Nanobody variants against a pyridoxamine 5'-phosphate oxidase putative domain-containing protein

A tryptophan sits in a loop of the target, a pyridoxamine 5'-phosphate oxidase putative domain-containing protein, at a site that also takes in strand residues and a leucine-rich helical stretch. All structures and binding effects described here come from computation, and none has been measured.

Target sequence: MDETPTARLGAGKYLLITSYRRNGTGVDTPVWVVADGDALGVWTVADSWKVKRIRNRSDVRIAPCDVRGNPLGEAVEATAEICDAATTARYRRLIARKYGLVGRLTLLGSRLRRGTEGTVGIRLTPKAARSA

Starting nanobody: EVKLVESGGGLVQPGGSLRLSCAASGRSFSTDPSGWYRQTPGKQRDLVAGITPESGAVYGDSVKGRFTISRDNTKNTVYLQMNSLKPEDTAVYYCAAARPRKYDKASFDYWGQGTQVTVSS

Backbone model:
């Protein structure tokens, strides 16, 4: 039976986010992804270009992908929100659970290099068809 | 070209110790996360210990307290000290290094050829 967009997009290891420059050019970024209820969570460097683009323009496209960013399924339109500290901390815990020891290594390295404040969560809400 | 060369494997009795070494060229362990994976026949490779460029270390539950990962930046070498070895530690051990990517994710893209560790009485 059909999975929801969030279930499908959150089931894999990597998500491809297309965020947009001011001129409308899309920039593809493969990222780790976790489930967040009816939405998806992403954990990333706070001072990164993808975050700057999302702050300027919150609509994105998202698709499942391999580690290199090659799409593995259909893209979905979504809205991206930059998360508060509490949600970001929750996403770090979900990353540790989903990605095991590799996840814990990555989280440790990021904390040692940039501190807790140097990373931020992004909540991605797929745009669904209207309910009847 | 990246090259990772493991050494130090062998046959050891239960309770014994071994030290694995992984020398790298083409990449620097001072800037790249690295680790040791192991694989038994019929199973996937599993990370058993990892070390960050900042010398933070993580360990799998089955080896914590027995194995120690460390790095010598002057030799560009990562080590795995394995103490109190058990038959369950028998595996091919692979050195691995993460490729820095411009995105927030880890991927171990560089691998050595592997070194066999056999723990048997």
């Amino acid at each position: 039976m059909d999975e929801t967009p969030t279930a499908r997009l959150g089931a894999g290891k990597y998500l491809l986010i297309t965020s947009y420059r001011r001129n409308g050019t899309g920039v593809d970024t493969p990222v780790w992804v976790v489930a967040d209820g009816d939405a998806l969570g992403v954990w990333t460097v706070a001072d990164s270009w993808k975050v700057k683009r999302i702050r300027n323009r919150s609509d994105v496209r998202i698709a499942p992908c391999d580690v290199r960013g090659n799409p593995l399924g259909e893209a979905v339109e979504a809205t991206a929100e930059i998360c508060d500290a509490a949600t970001t901390a929750r996403y770090r815990r979900l990353i540790a659970r989903k990605y095991g020891l590799v996840g814990r290594l990555t989280l440790l390295g990021s904390r040692l290099r940039r501190g807790t404040e140097g990373t931020v969560g992004i909540r991605l809400t797929p745009k669904a068809a209207r309910s009847a | 070209e990246v090259k990772l060369v493991e050494s130090g494997g062998g046959l050891v009795q239960p309770g014994g110790s071994l030290r694995l070494s992984c020398a790298a060229s083409g990449r620097s362990f001072s800037t790249d996360p690295s680790g040791w994976y192991r694989q038994t026949p019929g199973k996937q490779r599993d990370l058993v210990a990892g070390i960050t460029p900042e010398s933070g270390a993580v360990y799998g539950d089955s080896v914590k307290g027995r194995f120690t990962i460390s790095r010598d930046n002057t030799k560009n070498t990562v080590y795995l000290q394995m103490n109190s070895l058990k038959p369950e530690d028998t595996a091919v051990y692979y050195c691995a290094a993460a490729r820095p990517r411009k995105y927030d994710k880890a991927s171990f893209d560089y691998w050595g050829q592997g070194t066999q560790v056999t723990v048997s009485s």

Residues are numbered sequentially along each chain, not by an antibody scheme. Every substitution is in the binder, and each mutant is compared with the template, the best design so far.

What does Thr52→Leu do in CDR2?

Prediction: It is expected to reduce affinity, so the template stays. Like threonine, leucine lies against target Leu105 and Gly109, and it also reaches Leu108. Binder Phe108, however, loses target Leu105, so the extra bulk may disturb packing elsewhere.

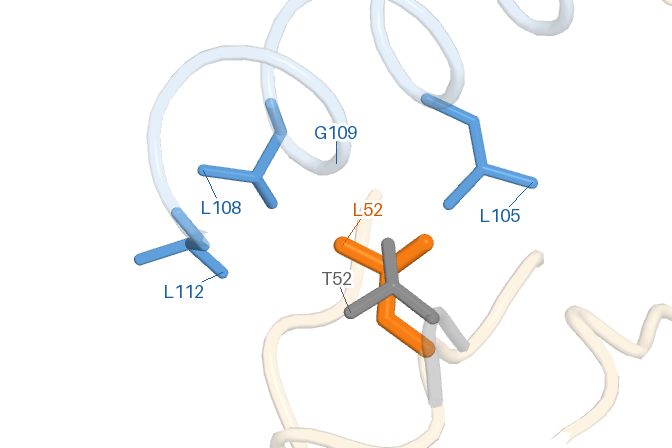
Thr52→Leu beside target Leu105, Leu108, Gly109 and Leu112, with the old side chain gray, the new one orange and target residues blue. The close-ups each come from a single predicted structure, whose polar contacts are dashed; the text follows the consensus of the predictions, so the two can differ.

How does Gly56→Arg, also in CDR2, fare?

Prediction: It is predicted to impair binding severely and is dropped. Glycine only grazes target Leu105, Leu108 and Leu112, and the mutant cannot be placed reliably. A long, charged side chain plausibly fits poorly beside these leucines.

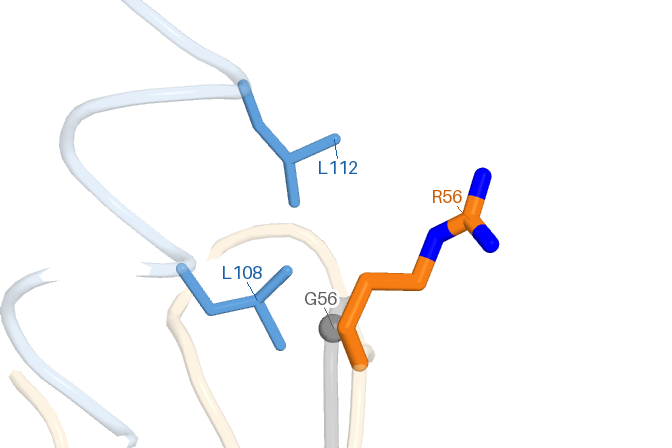
Gly56→Arg with target Leu108 and Leu112.

What follows from Ala106→Thr/Phe108→Ile in CDR3?

Prediction: The pair is expected to reduce affinity and is not kept. Threonine retains alanine's contact with target Trp32 and adds Val102. Phenylalanine rests on target Val102 and Leu105, whereas isoleucine finds no lasting partner, and binder Val58 loses target Leu101. Losing the ring may matter, but neither substitution is tested alone.

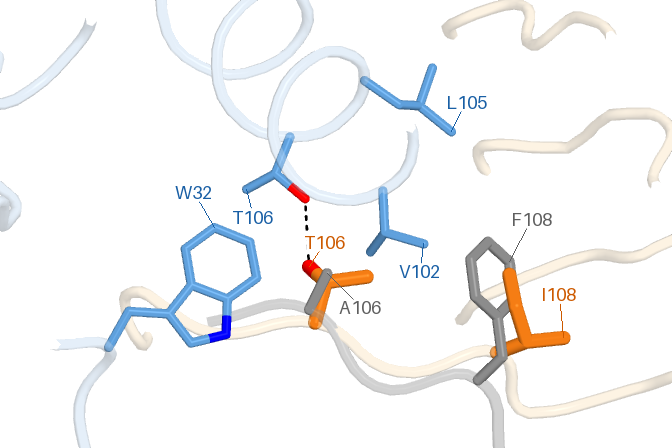
Ala106→Thr/Phe108→Ile with target Trp32, Val102, Leu105 and Thr106.

What about Ile51→Leu/Lys105→Arg, in CDR2 and CDR3?

Prediction: These are predicted to impair binding greatly, and the template stands. Isoleucine only brushes target Leu105, while lysine lies along target Tyr14, Pro30 and Trp32 and hydrogen-bonds to the Val67 backbone. No dependable bound structure emerges for the mutant, so the cause remains open.

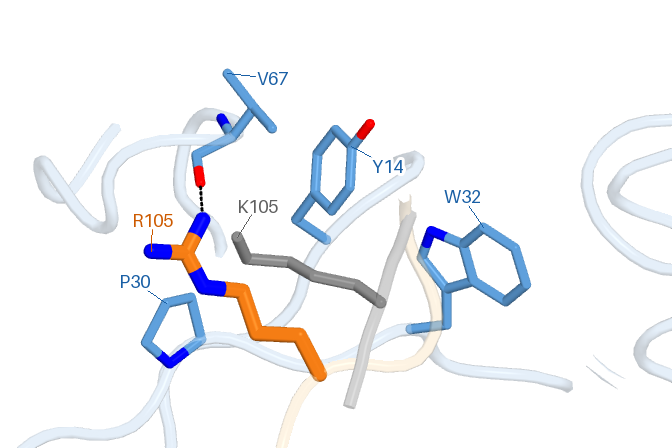
Lys105→Arg with target Tyr14, Pro30, Trp32 and Val67.

What does Lys105→Phe do?

Prediction: It is expected to enhance affinity, and this mutant becomes the template. Phenylalanine gives up the hydrogen bond but keeps target Tyr14, Pro30 and Trp32 and also nestles against Val31 and Val67. This largely nonpolar patch seems to suit an aromatic ring better than a charged chain.

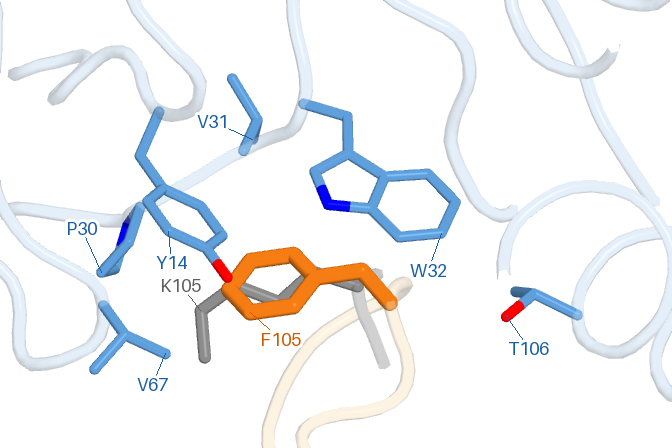
Lys105→Phe with target Tyr14, Pro30, Val31, Trp32 and Val67.

How does Glu54→Lys/Tyr103→Asp, in CDR2 and CDR3, compare?

Prediction: It is expected to reduce affinity sharply and is set aside. Binder position 54 shifts from target Leu112 to Arg113, bringing positive charges together. Aspartate trades tyrosine's contact with target Pro30 for Ser48, a salt bridge to Lys50 and backbone hydrogen bonds to Thr44 and Lys50. Meanwhile, binder Asp104 loses target Thr44, and binder Thr52 loses target Leu105. Repulsion and displaced contacts may together outweigh the new bonds.

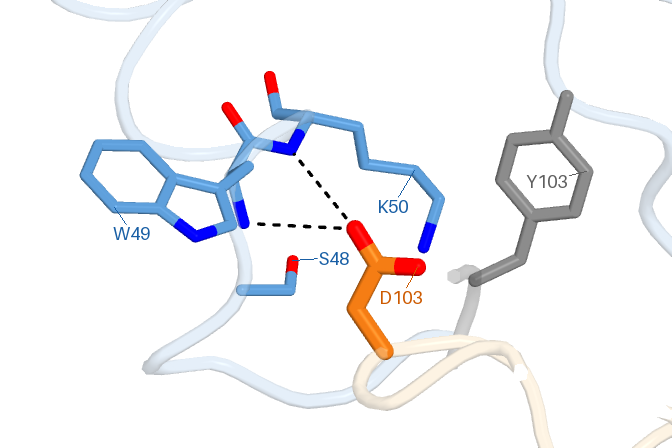
Tyr103→Asp with target Ser48, Trp49 and Lys50, the old binder overlaid on the new pose.

And Tyr103→Arg on its own?

Prediction: Affinity is expected to stay about the same, so the template does too. Arginine makes no stable contact in place of tyrosine's with target Pro30. Binder Phe105 loses target Val67, while binder Ala106 gains a backbone hydrogen bond to target Thr106. The tyrosine appears dispensable.

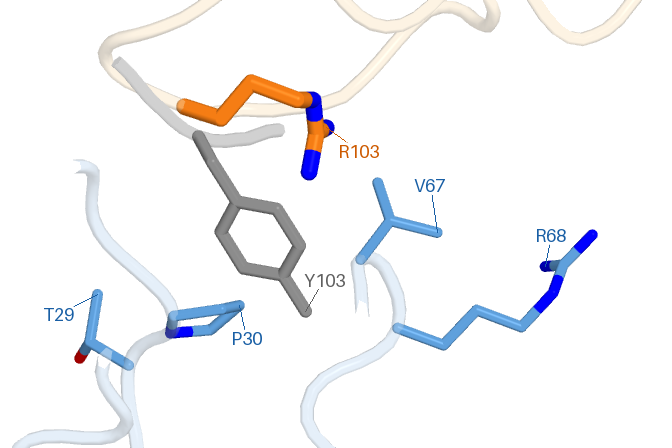
Tyr103→Arg with target Thr29, Pro30, Val67 and Arg68.

What comes of Tyr59→Leu/Ala106→Arg, in CDR2 and CDR3?

Prediction: Little change in binding is predicted, and neither is retained. Leucine lacks the backbone hydrogen bond between tyrosine and target Arg104. Where alanine makes only glancing contacts, arginine presses on target Thr106 but approaches the like-charged Arg113. Gains and losses may cancel.

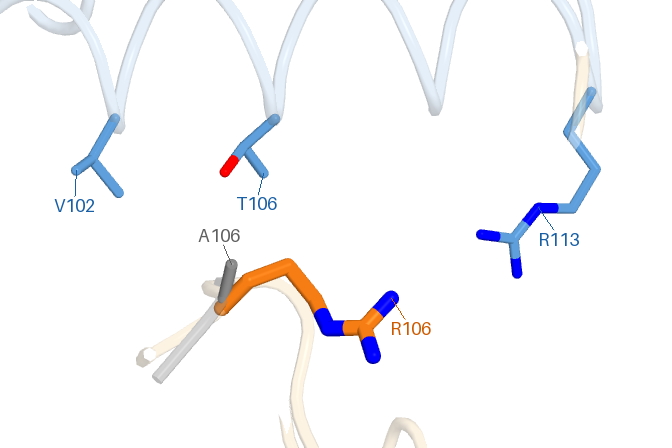
Ala106→Arg with target Val102, Thr106 and Arg113.

How does Ile51→Asn/Phe105→Ile fare?

Prediction: The combination is predicted to impair binding severely and is discarded. It puts a polar group at a position that skims target Leu105, and removes the ring from the patch around target Trp32. Either could be costly, but there is no trustworthy pose to inspect.

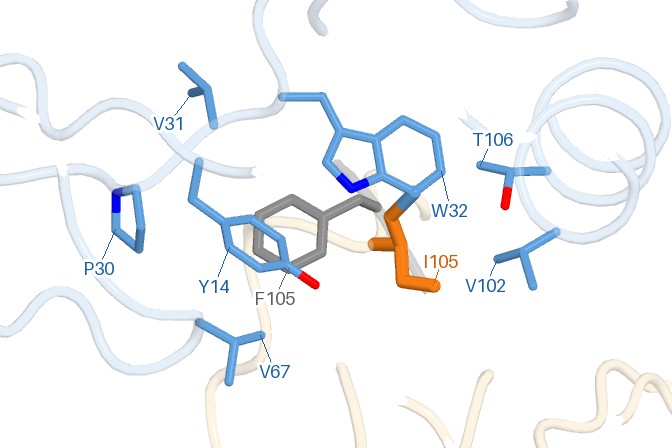
Phe105→Ile with target Tyr14, Pro30, Val31, Trp32 and Val67.

What does Pro33→Tyr do in CDR1?

Prediction: It is predicted to improve binding and joins Phe105 in the template. Proline scarcely reaches target Leu105, whereas tyrosine covers Leu105, Thr106 and Gly109, probably using the space beside the glycine. Binder Thr52 shifts from target Leu105 to Leu108, binder Glu54 meets target Arg113, and binder Ala106 gains a backbone hydrogen bond to target Thr106. Binder Phe105 loses target Pro30.

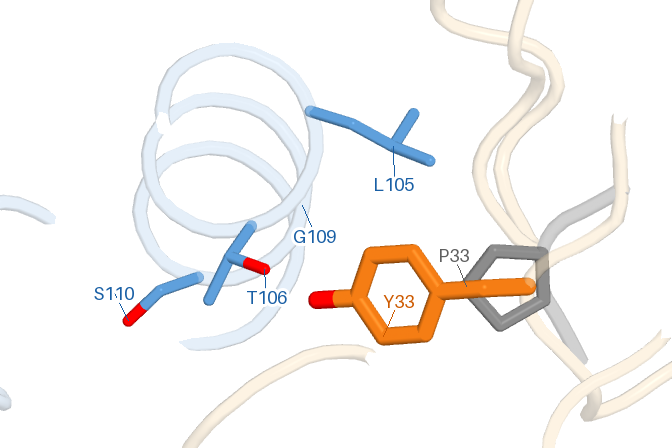
Pro33→Tyr with target Leu105, Thr106, Gly109 and Ser110.

What is the effect of Ala106→Leu?

Prediction: It is expected to leave affinity much as it is, and the template keeps alanine. Nonpolar contacts with target Val102 and Leu105 replace the backbone hydrogen bond to Thr106. Binder Phe105 regains target Pro30, but binder Tyr33 and Glu54 lose their packing against target Thr106 and Arg113, respectively. This looks like an even trade.

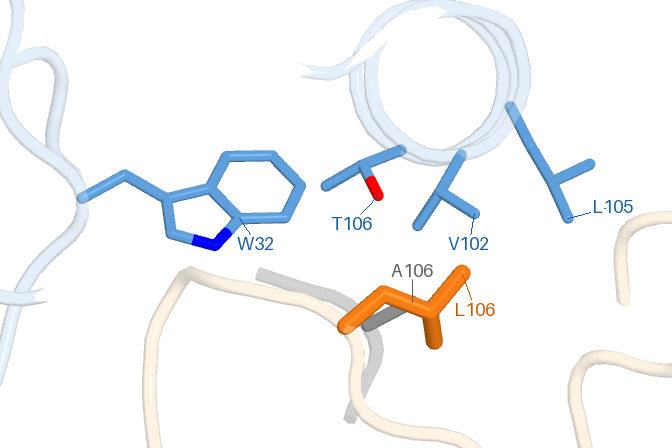
Ala106→Leu with target Trp32, Val102, Leu105 and Thr106.

What about Phe105→Gln?

Prediction: Glutamine is expected to reduce affinity, so phenylalanine stays. The ring touches target Tyr14, Val31, Trp32 and Val67, while glutamine keeps only Trp32, and binder Asp104 no longer packs against target Thr44. A polar amide apparently fills this patch less well.

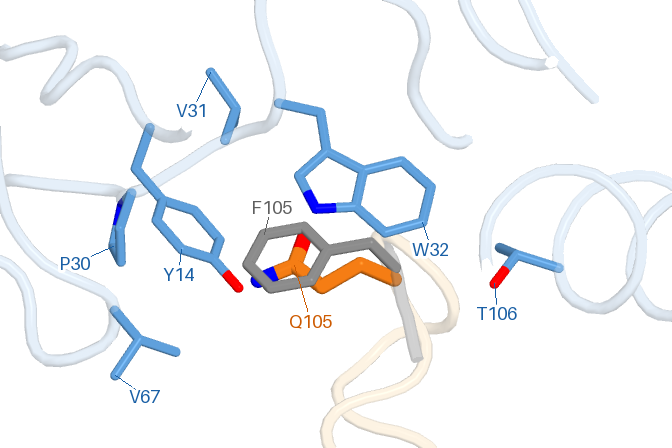
Phe105→Gln with target Tyr14, Pro30, Val31, Trp32 and Val67.

How does Ile51→Met/Tyr59→Gln in CDR2 compare?

Prediction: Binding is predicted to be essentially unchanged, and the template stands. Before and after, binder position 51 merely skims target Leu105, and position 59 target Leu101 and Arg104. That arginine gains a salt bridge with binder Asp61 but loses binder Val58, changes that may offset each other.

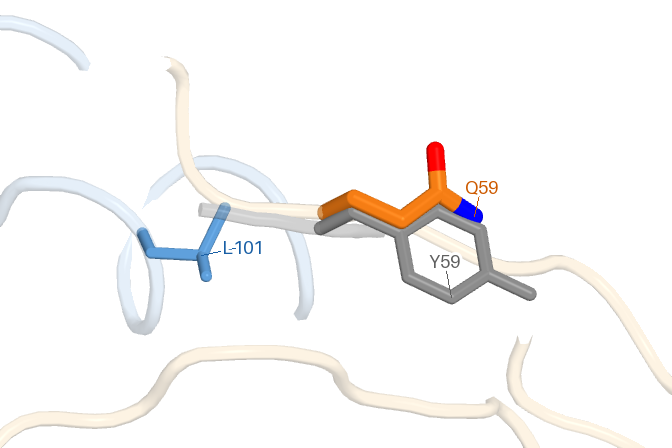
Tyr59→Gln with target Leu101.

What follows from Thr52→Asp/Tyr103→Asn?

Prediction: This pair is expected to reduce affinity greatly and is not kept. Aspartate holds target Gly109 but loses Leu108, and asparagine loses target Pro30. Elsewhere, binder Tyr33 gains a hydrogen bond to target Arg113, binder Phe105 regains target Pro30, and binder Phe108 moves from target Leu105 to Val102. A charge against the nonpolar helix is a plausible cause, though the aspartate is not tested alone.

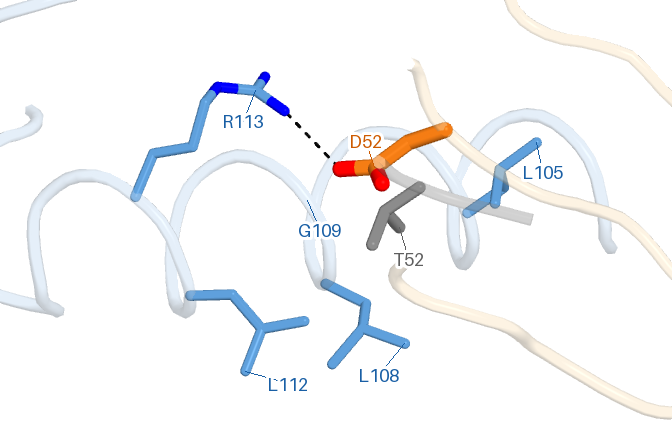
Thr52→Asp with target Leu105, Leu108, Gly109, Leu112 and Arg113.

What comes of Tyr103→Gly/Ala106→Leu?

Prediction: The pair is predicted to improve binding and enters the template. Glycine gives up tyrosine's packing against target Pro30, and leucine exchanges alanine's backbone hydrogen bond for packing against target Leu105 and Thr106. Binder Lys102 gains a backbone hydrogen bond to target Lys50, binder Asp104 bonds to the backbone of target Val45, and binder Glu54 now forms a salt bridge with target Arg113. Binder Arg101 leaves that like-charged arginine, and binder Tyr33 loses target Thr106. Since the leucine alone is neutral, glycine seems to make the difference, perhaps by letting CDR3 settle, with or without help from leucine.

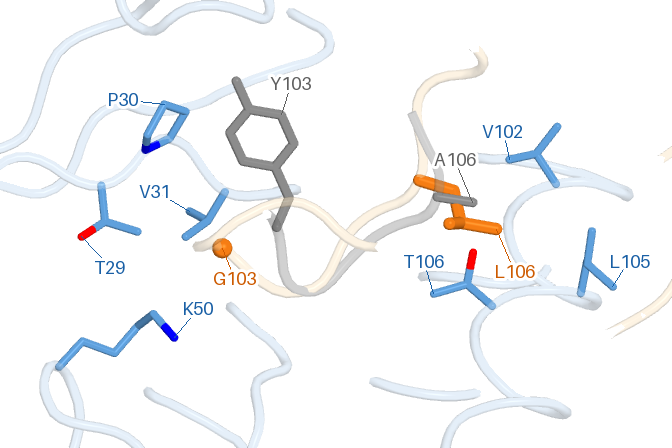
Tyr103→Gly/Ala106→Leu with target Thr29, Pro30, Val31, Lys50, Val102, Leu105 and Thr106.

The best design overall carries Pro33→Tyr/Tyr103→Gly/Lys105→Phe/Ala106→Leu. Together these are expected to enhance affinity greatly over the start, and the interface is modelled with confidence.

Final nanobody: EVKLVESGGGLVQPGGSLRLSCAASGRSFSTDYSGWYRQTPGKQRDLVAGITPESGAVYGDSVKGRFTISRDNTKNTVYLQMNSLKPEDTAVYYCAAARPRKGDFLSFDYWGQGTQVTVSS

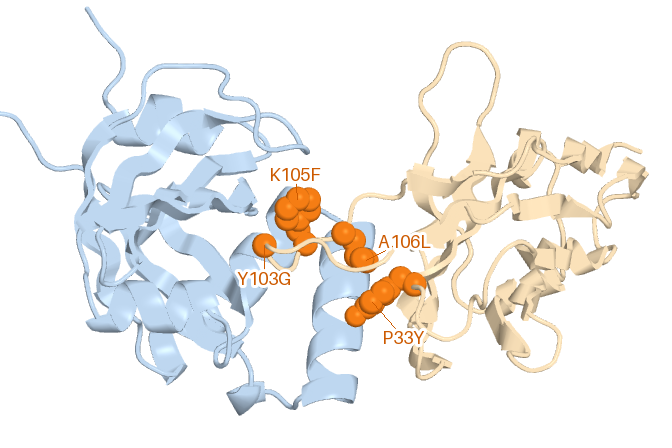
The final complex, with the target pale blue, the binder pale orange and side chains that differ from the start as orange spheres.

The predictions favor a binder with aromatic rings at position 105, against the patch around target Trp32, and at position 33, over target Leu105 and Gly109. Uncharged side chains cover more of the helical stretch: the binder's framework Leu47, along with Thr52, Val58 and Leu106. Acidic residues supply the polar links, binder Glu54 to target Arg113 and binder Asp104 to target Thr44, Val45 and Lys50. Glycine is favored at binder position 103, at least alongside Leu106.

The predictions argue against leucine at binder position 52, arginine at 56, and lysine or glutamine at 105. Aspartate at 52, lysine at 54, arginine or isoleucine at 105 and loss of the ring at 108 also look risky, though that evidence comes only from paired substitutions.